The target was an OmpA-like domain-containing protein from Bacteroidota, with the sequence: MILRNVFFDTAKSSLRDASKTELNRLLKVLNDHPKIRIEISGHTDNVGSLSYNEKLSNDRAKSVVNYLIKNGISKSRLEFKGYAYEQAIADNNTKEGRQLNRRVEYKIL

The starting binder was a nanobody (VHH), numbered sequentially along its chain: QVQLVESGGGLVQAGGSLRLSCAASGSIESFRTTGWYRQAPGKQRELVAAILRYGNTVYADSVKGRFTLSRDNAKNTVYLQMNSLKPEDTAVYYCNVVTGKFYWGQGTQVTVSS

Predicted structure:
């Protein structure tokens, strides 16, 4: 049920330093509850083609998965999927809305 | 279908305050996003403030420290308290709700005179 947003710059899948603080909180949750599994979902704003954004969103989700694995989380506990711009949370016609849409979320399976 | 009823706009002198309200038909806690956008004449629409589903609140840099977004879940209403208003805040303010679809209020005019 817990969704934590991790945000990205335009066209990038690299993790911001501020996002690592939030990811370390997620690591604590995963370590404190060793049986839970999560899905990481990647998202983009609506700039560019659908196929471009499918890859970018998948790469964003994969960046988070790779961070968690590097920090000791079993790959078997982690699923990921890119959603391109199909799950917007803010208006893509605004600069600030596009920033909010460039994100990763997670949910407990 | 989400219906949105906005209120609280008007004319105010610079330095003054207004409180915008947006009542929603539905459980405001379950929405992906609830917030306010604005559009001034000749400008692109911009996000002013939003509450994300799990309680994170975001503000435009131009309004941080002056505007406060809050919600009353019992009344399914979101409020935008606007303090220290400037002429640059003059715009039509739109309530926005995102569920899987985007819903918009009709807009309320805020005019800040110098």
């Amino acid at each position: 049920m817990i969704l934590r947003n991790v945000f990205f710059d335009t066209a990038k899948s690299s993790l911001r330093d501020a996002s690592k603080t939030e990811l370390n909180r997620l690591l604590k949750v995963l370590n404190d509850h060793p049986k839970i599994r999560i899905e990481i979902s990647g998202h983009t704003d609506n700039v560019g083609s659908l196929s471009y954004n499918e890859k970018l969103s998948n790469d964003r989700a994969k960046s988070v998965v790779n961070y968690l694995i590097k920090n000791g989380i079993s790959k078997s506990r982690l699923e990921f999927k890119g959603y391109a711009y199909e799950q917007a949370i803010a208006d893509n016609n605004t600069k600030e809305g596009r920033q909010l849409n460039r994100r990763v979320e997670y949910k407990i399976l | 279908q989400v219906q949105l009823v906005e209120s609280g706009g008007g004319l105010v002198q610079a330095g003054g305050s207004l409180r915008l309200s947006c009542a929603a038909s539905g459980s405001i806690e379950s929405f992906r996003t609830t917030g306010w956008y604005r559009q001034a004449p000749g400008k692109q629409r911009e996000l002013v403030a939003a509450i994300l589903r799990y309680g994170n609140t975001v503000y435009a840099d131009s309004v941080k420290g002056r505007f406060t977004l809050s919600r009353d879940n019992a009344k399914n209403t979101v409020y935008l308290q606007m303090n220290s208003l400037k002429p640059e805040d003059t715009a039509v303010y739109y309530c926005n709700v995102v569920t899987g679809k985007f819903y918009w209020g009709q807009g309320t005019q805020v005019t800040v005179s110098s």

All structures and binding outcomes described here were predicted by computation, and none was measured.

The first mutant of the binder combined Leu52→Ile + Tyr54→Phe + Phe102→Tyr, and its predicted binding was weaker than that of the starting design, which remained the reference. In CDR2, Ile52 gained packing against target Ile89 and Leu100, but Phe54, lacking a hydroxyl, lost the hydrogen bond to the backbone of target Met1, along with the contact with Leu3. In CDR3, Tyr102 traded packing on target Ala88 for a hydrogen bond to the Ala90 backbone. The losses may have outweighed the gains.

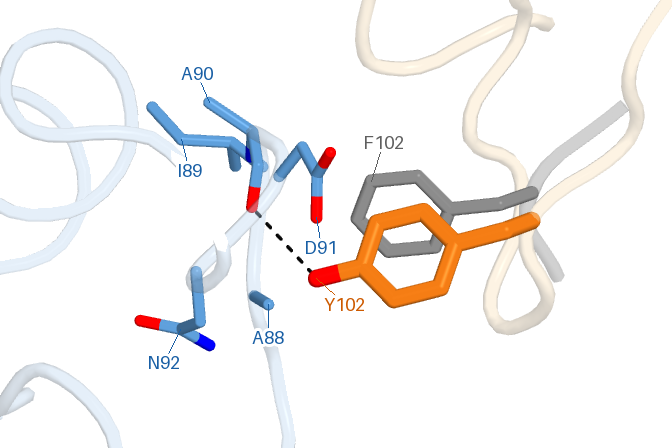
Phe102→Tyr, with the old side chain in gray, the new one in orange, and target residues Ala88 to Asn92 in blue. Throughout, dashed lines are the polar contacts of just the one model drawn; the text goes by what most predictions agree on, which may be fewer bonds.

Thr33→Tyr, in CDR1, was strongly disfavored by the calculation. The threonine had hydrogen-bonded to the backbone of target Ile89, whereas the mutant could not be placed reliably on the target. A position so near the target's main chain probably had no room for an aromatic ring.

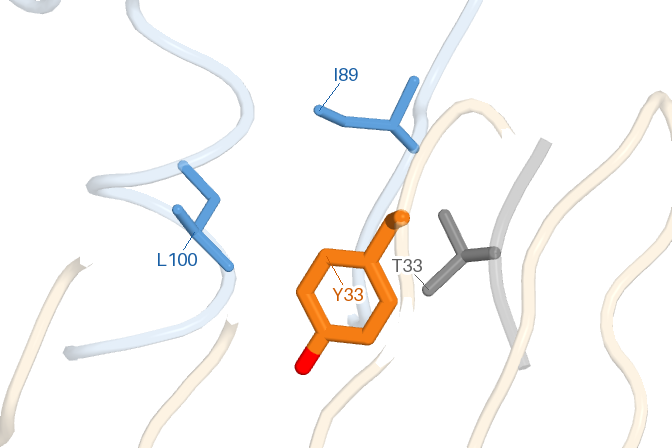
Thr33→Tyr, shown with target Ile89 and Leu100.

With Leu52→Ile + Tyr54→Ala + Phe102→Glu, predicted binding was much weaker, and no dependable complex emerged. The changes removed the rings that had rested on target Met1 and Leu3 and on Ala88, Ala90 and Asp91. Glu102 might also have been repelled by target Asp91, although its effect was not isolated.

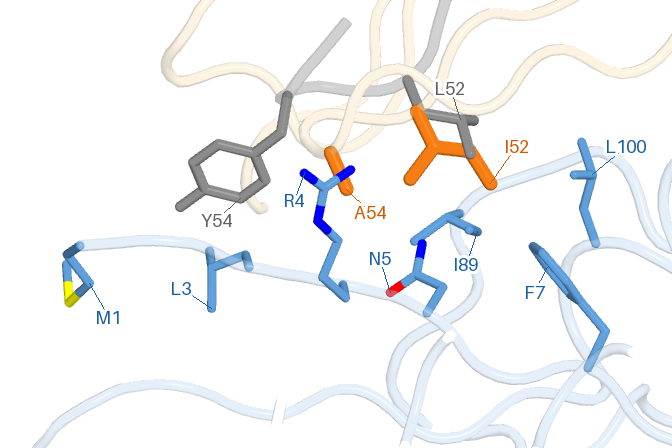
Leu52→Ile and Tyr54→Ala, with target residues including Met1, Leu3, Ile89 and Leu100.

The calculation heavily disfavored Arg32→Ile + Tyr54→Phe + Val98→Gly. Binder Arg32 in CDR1 and Val98 in CDR3 had both lain against target Ile89, and the arginine had hydrogen-bonded to the Ala88 backbone. The mutant's position was uncertain, but isoleucine has no side-chain donor and glycine no side chain, so the hold on this target loop plausibly loosened.

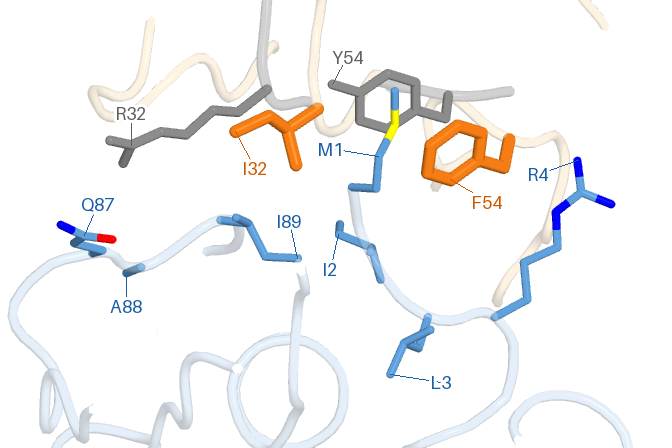
Tyr54→Phe and Arg32→Ile beside target Met1 to Arg4 and Gln87 to Ile89.

Arg53→His, in CDR2, strengthened predicted binding, and this mutant became the reference. The arginine had only grazed target Leu3, whereas the histidine packed against Ile2, and binder Leu52 gained contact with target Leu100. A compact, largely neutral ring may have suited the target's hydrophobic N-terminal residues better than a long, charged chain.

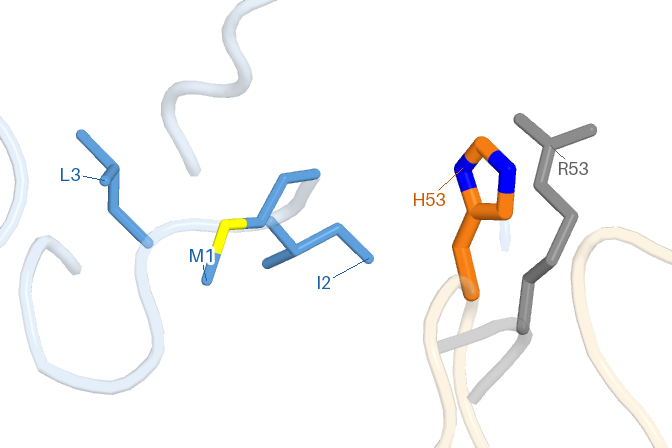
Arg53→His next to target Met1, Ile2 and Leu3.

Tyr54→Asn + Asn56→Arg + Val58→Glu, all in CDR2, left predicted binding about the same and was not kept. Asn54 gave up the tyrosine's contacts with target Met1, and Arg56 merely brushed target Phe7 where the asparagine had packed on Arg4. Glu58 still met target Leu100, perhaps through its methylene groups. The contacts did not explain why these losses cost so little.

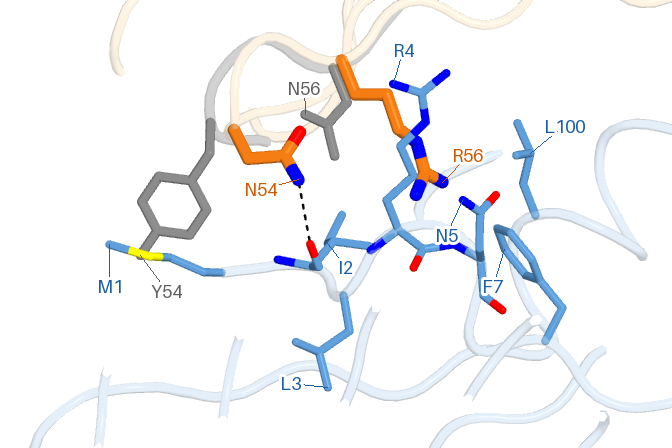
Tyr54→Asn and Asn56→Arg, with target Met1 to Asn5, Phe7 and Leu100.

The mutant Arg32→His + Thr33→Trp + Tyr54→Trp was strongly disfavored. The original residues had engaged target Ile89 and Met1, and their replacements yielded no trustworthy binding arrangement. Crowding by Trp33 would agree with the result for tyrosine there, though the other changes may have contributed.

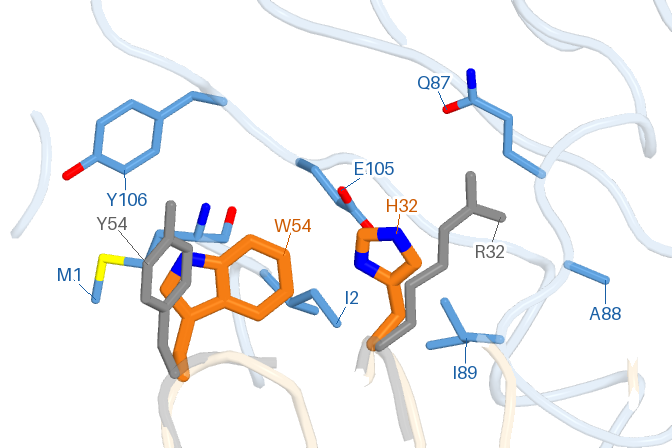
Tyr54→Trp and Arg32→His laid onto the reference pose, with target residues including Met1, Ile2 and Gln87 to Ile89.

Predicted binding was weaker with Thr33→Val. Valine resembles threonine in shape but has a methyl in place of the hydroxyl, and it packed on target Ile89 without bonding to its backbone. Binder Phe102 gained contact with that isoleucine, while both Phe102 and framework Trp104 lost contact with target Asp91. A branched side chain may have fitted poorly here when it offered no hydrogen bond in return.

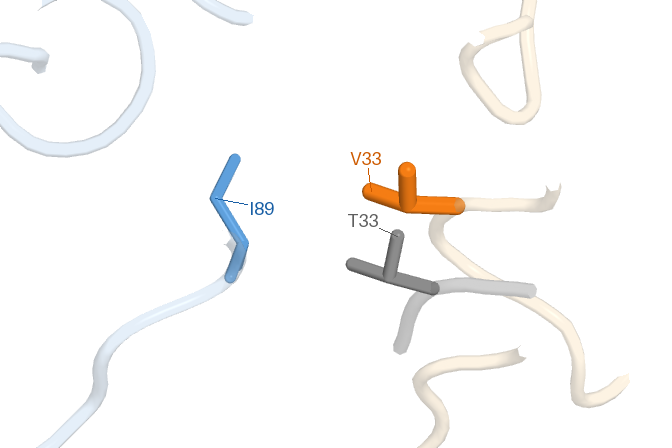
Thr33→Val beside target Ile89.

The calculation was essentially indifferent to Asn56→Ile, and the reference stood. The asparagine had leaned on target Arg4, whereas the isoleucine found no lasting partner, suggesting that the original contact had contributed little.

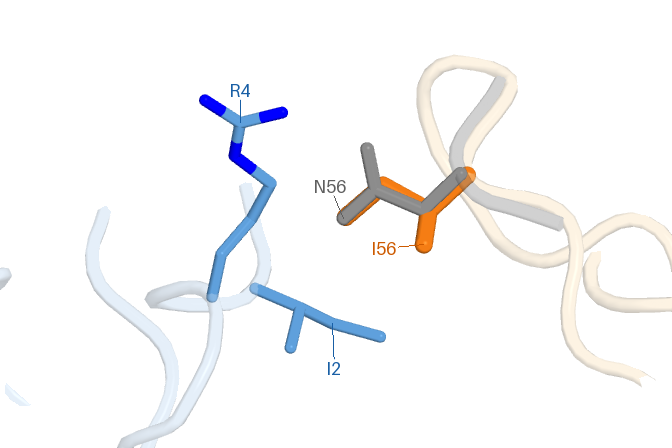
Asn56→Ile, shown with target Ile2 and Arg4.

Thr33→Ala + Tyr54→Asn + Asn56→Met gave much stronger predicted binding and was adopted as the reference. Ala33 replaced the backbone hydrogen bond to target Ile89 with packing. Asn54 left target Met1 and hydrogen-bonded to the Leu3 backbone and to Asn5, while the long, flexible Met56 extended the contact at target Arg4 across Asn5 and Phe7. Elsewhere, binder Arg32 regained its bond to the target Ala88 backbone, and framework Leu47 took over from Leu52 against target Leu100.

No single change could be credited. Since Asn54 had found no stable partner in the earlier mutant with Arg56 and Glu58, its hydrogen bonds probably depended on the accompanying residues.

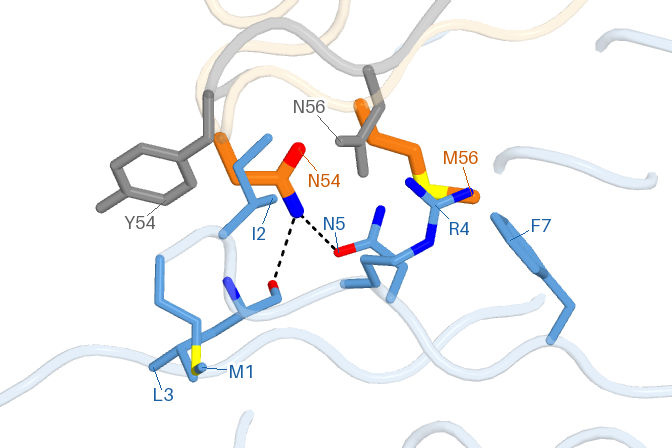
Tyr54→Asn and Asn56→Met alongside target Met1 to Asn5 and Phe7.

Against this reference, Arg32→Gly + Leu52→Tyr + Gly55→Ser was heavily disfavored, and the binder's placement became unreliable. Glycine removed the arginine side chain that had spanned target Gln87 to Ile89, and tyrosine may have been too large where Leu52 had met target Ile89. Gly55, in CDR2, had only skimmed target Ile2, and the part played by its replacement was unclear.

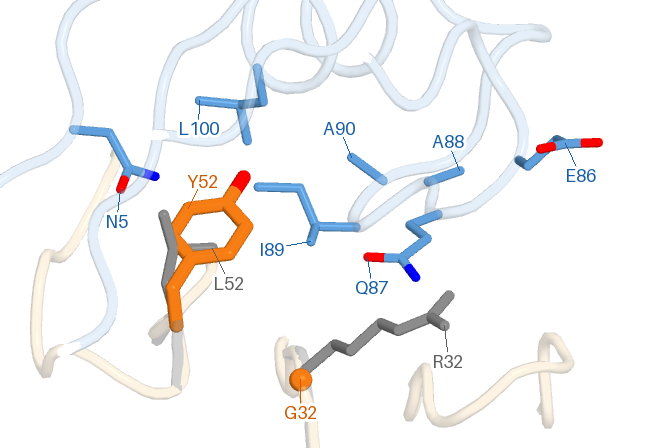
Leu52→Tyr and Arg32→Gly laid onto the reference pose, with target Asn5, Glu86 to Ala90 and Leu100.

Predicted binding fell sharply for Arg32→Met + Asn54→Ile + Phe102→Lys, which produced no credible complex. The nonpolar side chains at 32 and 54 could not have supplied hydrogen bonds to target Ala88, Leu3 or Asn5. Lys102 might have been expected to attract target Asp91, but any such benefit evidently failed to offset the combined losses.

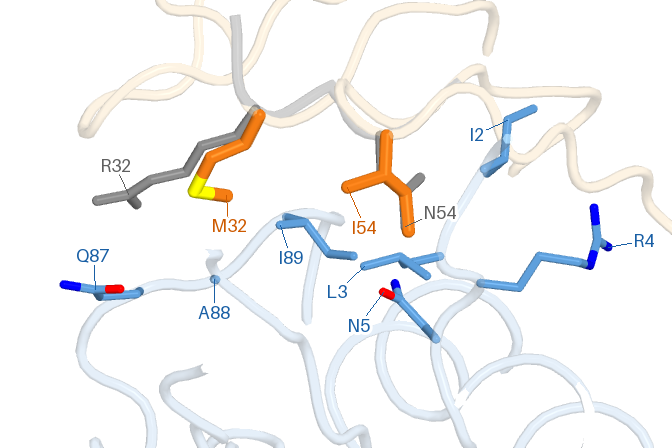
Arg32→Met and Asn54→Ile superimposed on the reference pose, with target Ile2 to Asn5 and Gln87 to Ile89.

Leu52→Met + Val98→Arg + Phe102→Lys was also strongly disfavored. Binder Leu52 and Val98 had packed against target Ile89, and Phe102 against the residues around it. The mutant's geometry was too doubtful to interpret, but long, charged side chains were probably ill suited to covering that isoleucine and its flanking alanines.

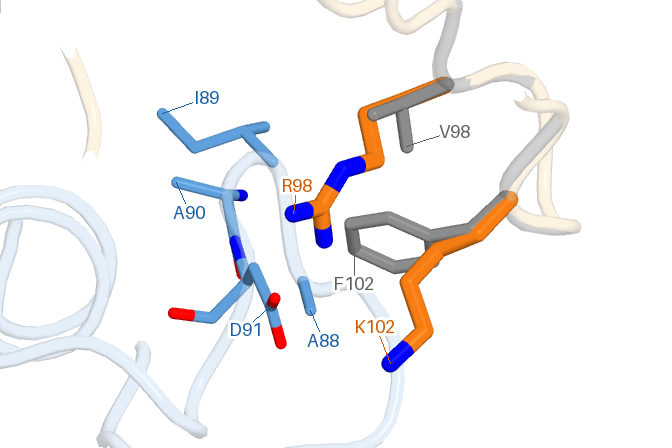
Val98→Arg and Phe102→Lys laid onto the reference pose beside target Ala88 to Asp91.

For Leu52→Trp + Met56→Val + Phe102→Met, predicted binding was far weaker, with no well-defined binding mode. All the replacements were hydrophobic, which pointed to shape as the difficulty. Tryptophan may have crowded target Ile89, valine may have been too short to span target Arg4, Asn5 and Phe7, and Met102 lacked the flat face of the ring it replaced.

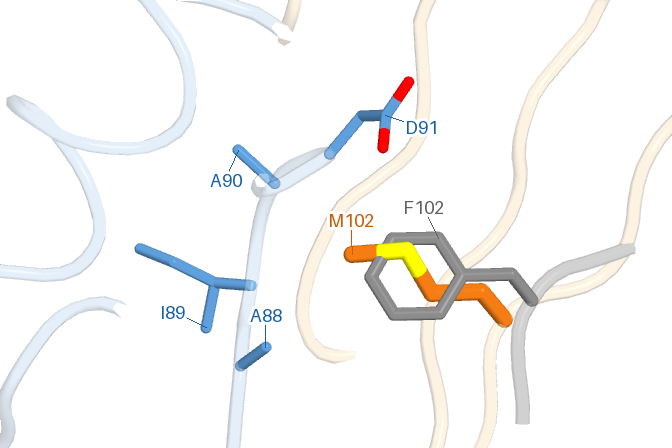
Phe102→Met, shown with target Ala88 to Asp91.

The calculation disfavored Arg32→Lys + Asn54→Gly + Phe102→Leu. Lys32 still reached target Ile89 but lost Gln87 and the bond to the Ala88 backbone. Gly54 made no persistent contact, and Leu102 kept only target Asp91. Binder Leu47 also parted from target Leu100. New packing of binder Leu52 and His53 on target Ile2, and a hydrogen bond from His53 to target Glu105, apparently did not compensate.

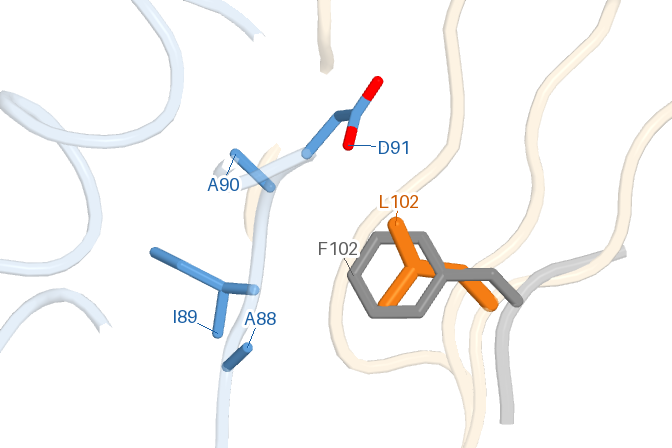
Phe102→Leu beside target Ala88 to Asp91.

Asn54→Tyr + Met56→Gln + Gly100→Arg weakened predicted binding. The restored tyrosine rested on target Leu3 without the asparagine's hydrogen bonds. Gln56 retained target Arg4 and bonded to the Asn5 backbone, but no longer reached Phe7. Binder position 100, in CDR3, had no stable contact before or after, so the CDR2 changes were the likelier cause.

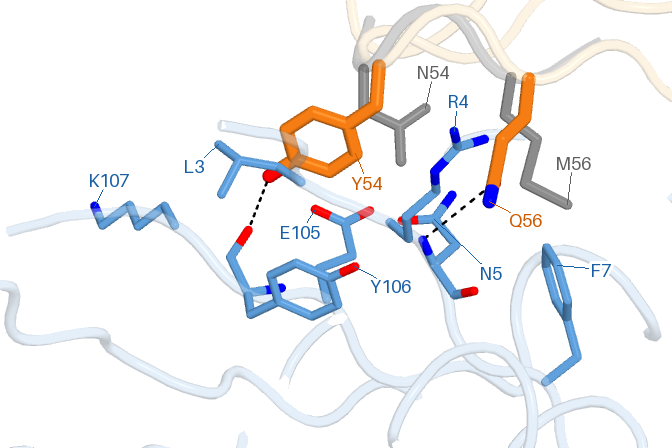
Asn54→Tyr and Met56→Gln, with target residues including Leu3, Arg4, Asn5 and Phe7.

The mutant Asn54→Asp + Gly55→Thr + Phe102→Leu was disfavored as well. Asp54 lost the bonds to target Leu3 and Asn5 and only grazed Arg4, possibly because a carboxylate lacks the amide's hydrogen-bond donor. Thr55 had no steady partner, and Leu102 again let go of target Ala88 and Ala90. Binder His53 picked up target Ile2, while binder Leu47 lost target Leu100.

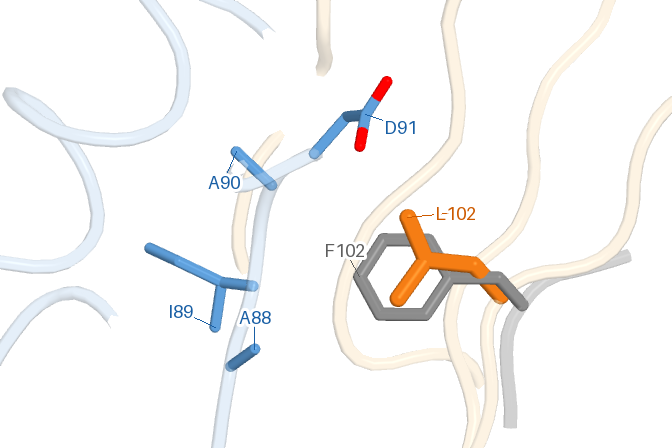
Phe102→Leu, with target Ala88, Ile89, Ala90 and Asp91.

With Arg32→Glu + Val58→Trp + Phe102→Trp, predicted binding was much weaker. Both tryptophans widened their contacts, Trp58 adding target Glu96 and Trp102 adding target Ile89. Glu32, however, lost target Gln87 and the Ala88 backbone bond and scarcely reached Ile89. The charge reversal was a plausible cause, although the larger rings may also have fitted awkwardly.

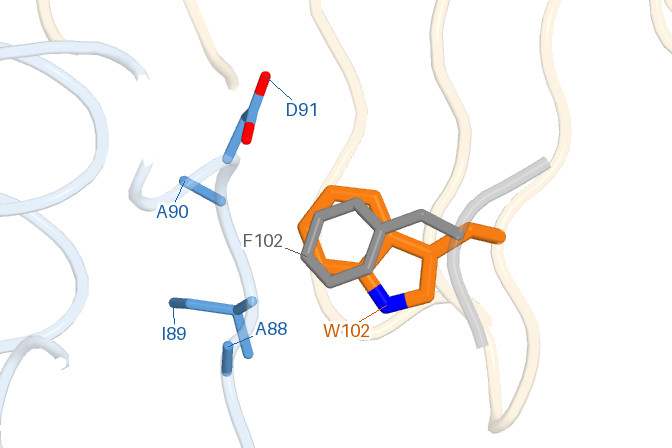
Phe102→Trp next to target Ala88 to Asp91.

Glu29→Ser + Thr57→Ile + Gly100→Arg, one change in each CDR, was favored by the calculation and became the reference. None of these positions made sustained contact with the target before or after, so the contacts did not explain the gain. An indirect effect on loop conformation or overall charge was possible.

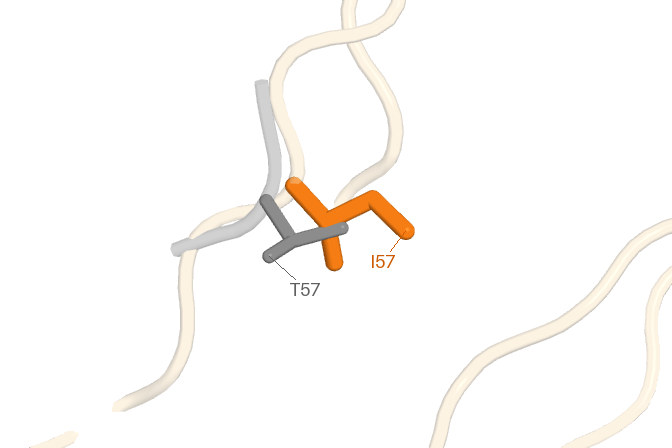
Thr57→Ile, with no target residue near enough to be drawn.

This last mutant was the best design overall, with a confidently modelled interface and much stronger predicted binding than the starting nanobody. It carried Glu29→Ser + Thr33→Ala + Arg53→His + Tyr54→Asn + Asn56→Met + Thr57→Ile + Gly100→Arg, giving the sequence: QVQLVESGGGLVQAGGSLRLSCAASGSISSFRATGWYRQAPGKQRELVAAILHNGMIVYADSVKGRFTLSRDNAKNTVYLQMNSLKPEDTAVYYCNVVTRKFYWGQGTQVTVSS

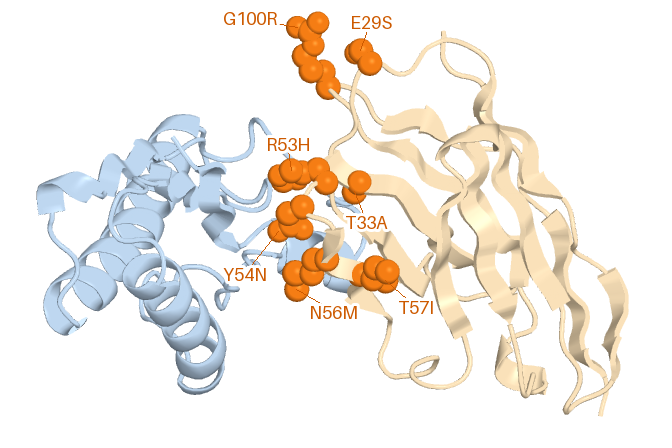
The final complex, with the target in pale blue, the binder in pale orange, and side chains that differ from the start as orange spheres.

Taken together, the predictions favored a binder that fitted closely around the target loop from Gln87 to Asp91. This meant arginine at binder position 32 to bond to the loop's backbone, a small residue at 33, and medium-sized aliphatic residues at 52 and 98 against target Ile89. Phenylalanine at 102 covered target Ala88, Ala90 and Asp91, and every mutant that replaced it was disfavored, though always in company with other changes. The binder's framework, which was never varied, supplied Tyr37, Trp104 and a salt bridge from Arg45 around target Asp91, while Leu47 joined Val58 of CDR2 on target Leu100. Binder Glu46 remained near target Glu96, a like-charge pairing whose cost went untested.

Along the target's N-terminal segment, the predictions favored histidine over arginine at binder position 53 and, in combination with Ala33, a short hydrogen-bonding amide at 54 with a flexible hydrophobic chain at 56. They disfavored tyrosine or valine at 33 and, on the less direct evidence of combined changes, aromatic residues at 52, charged residues at 98 or 102, and the loss of Arg32.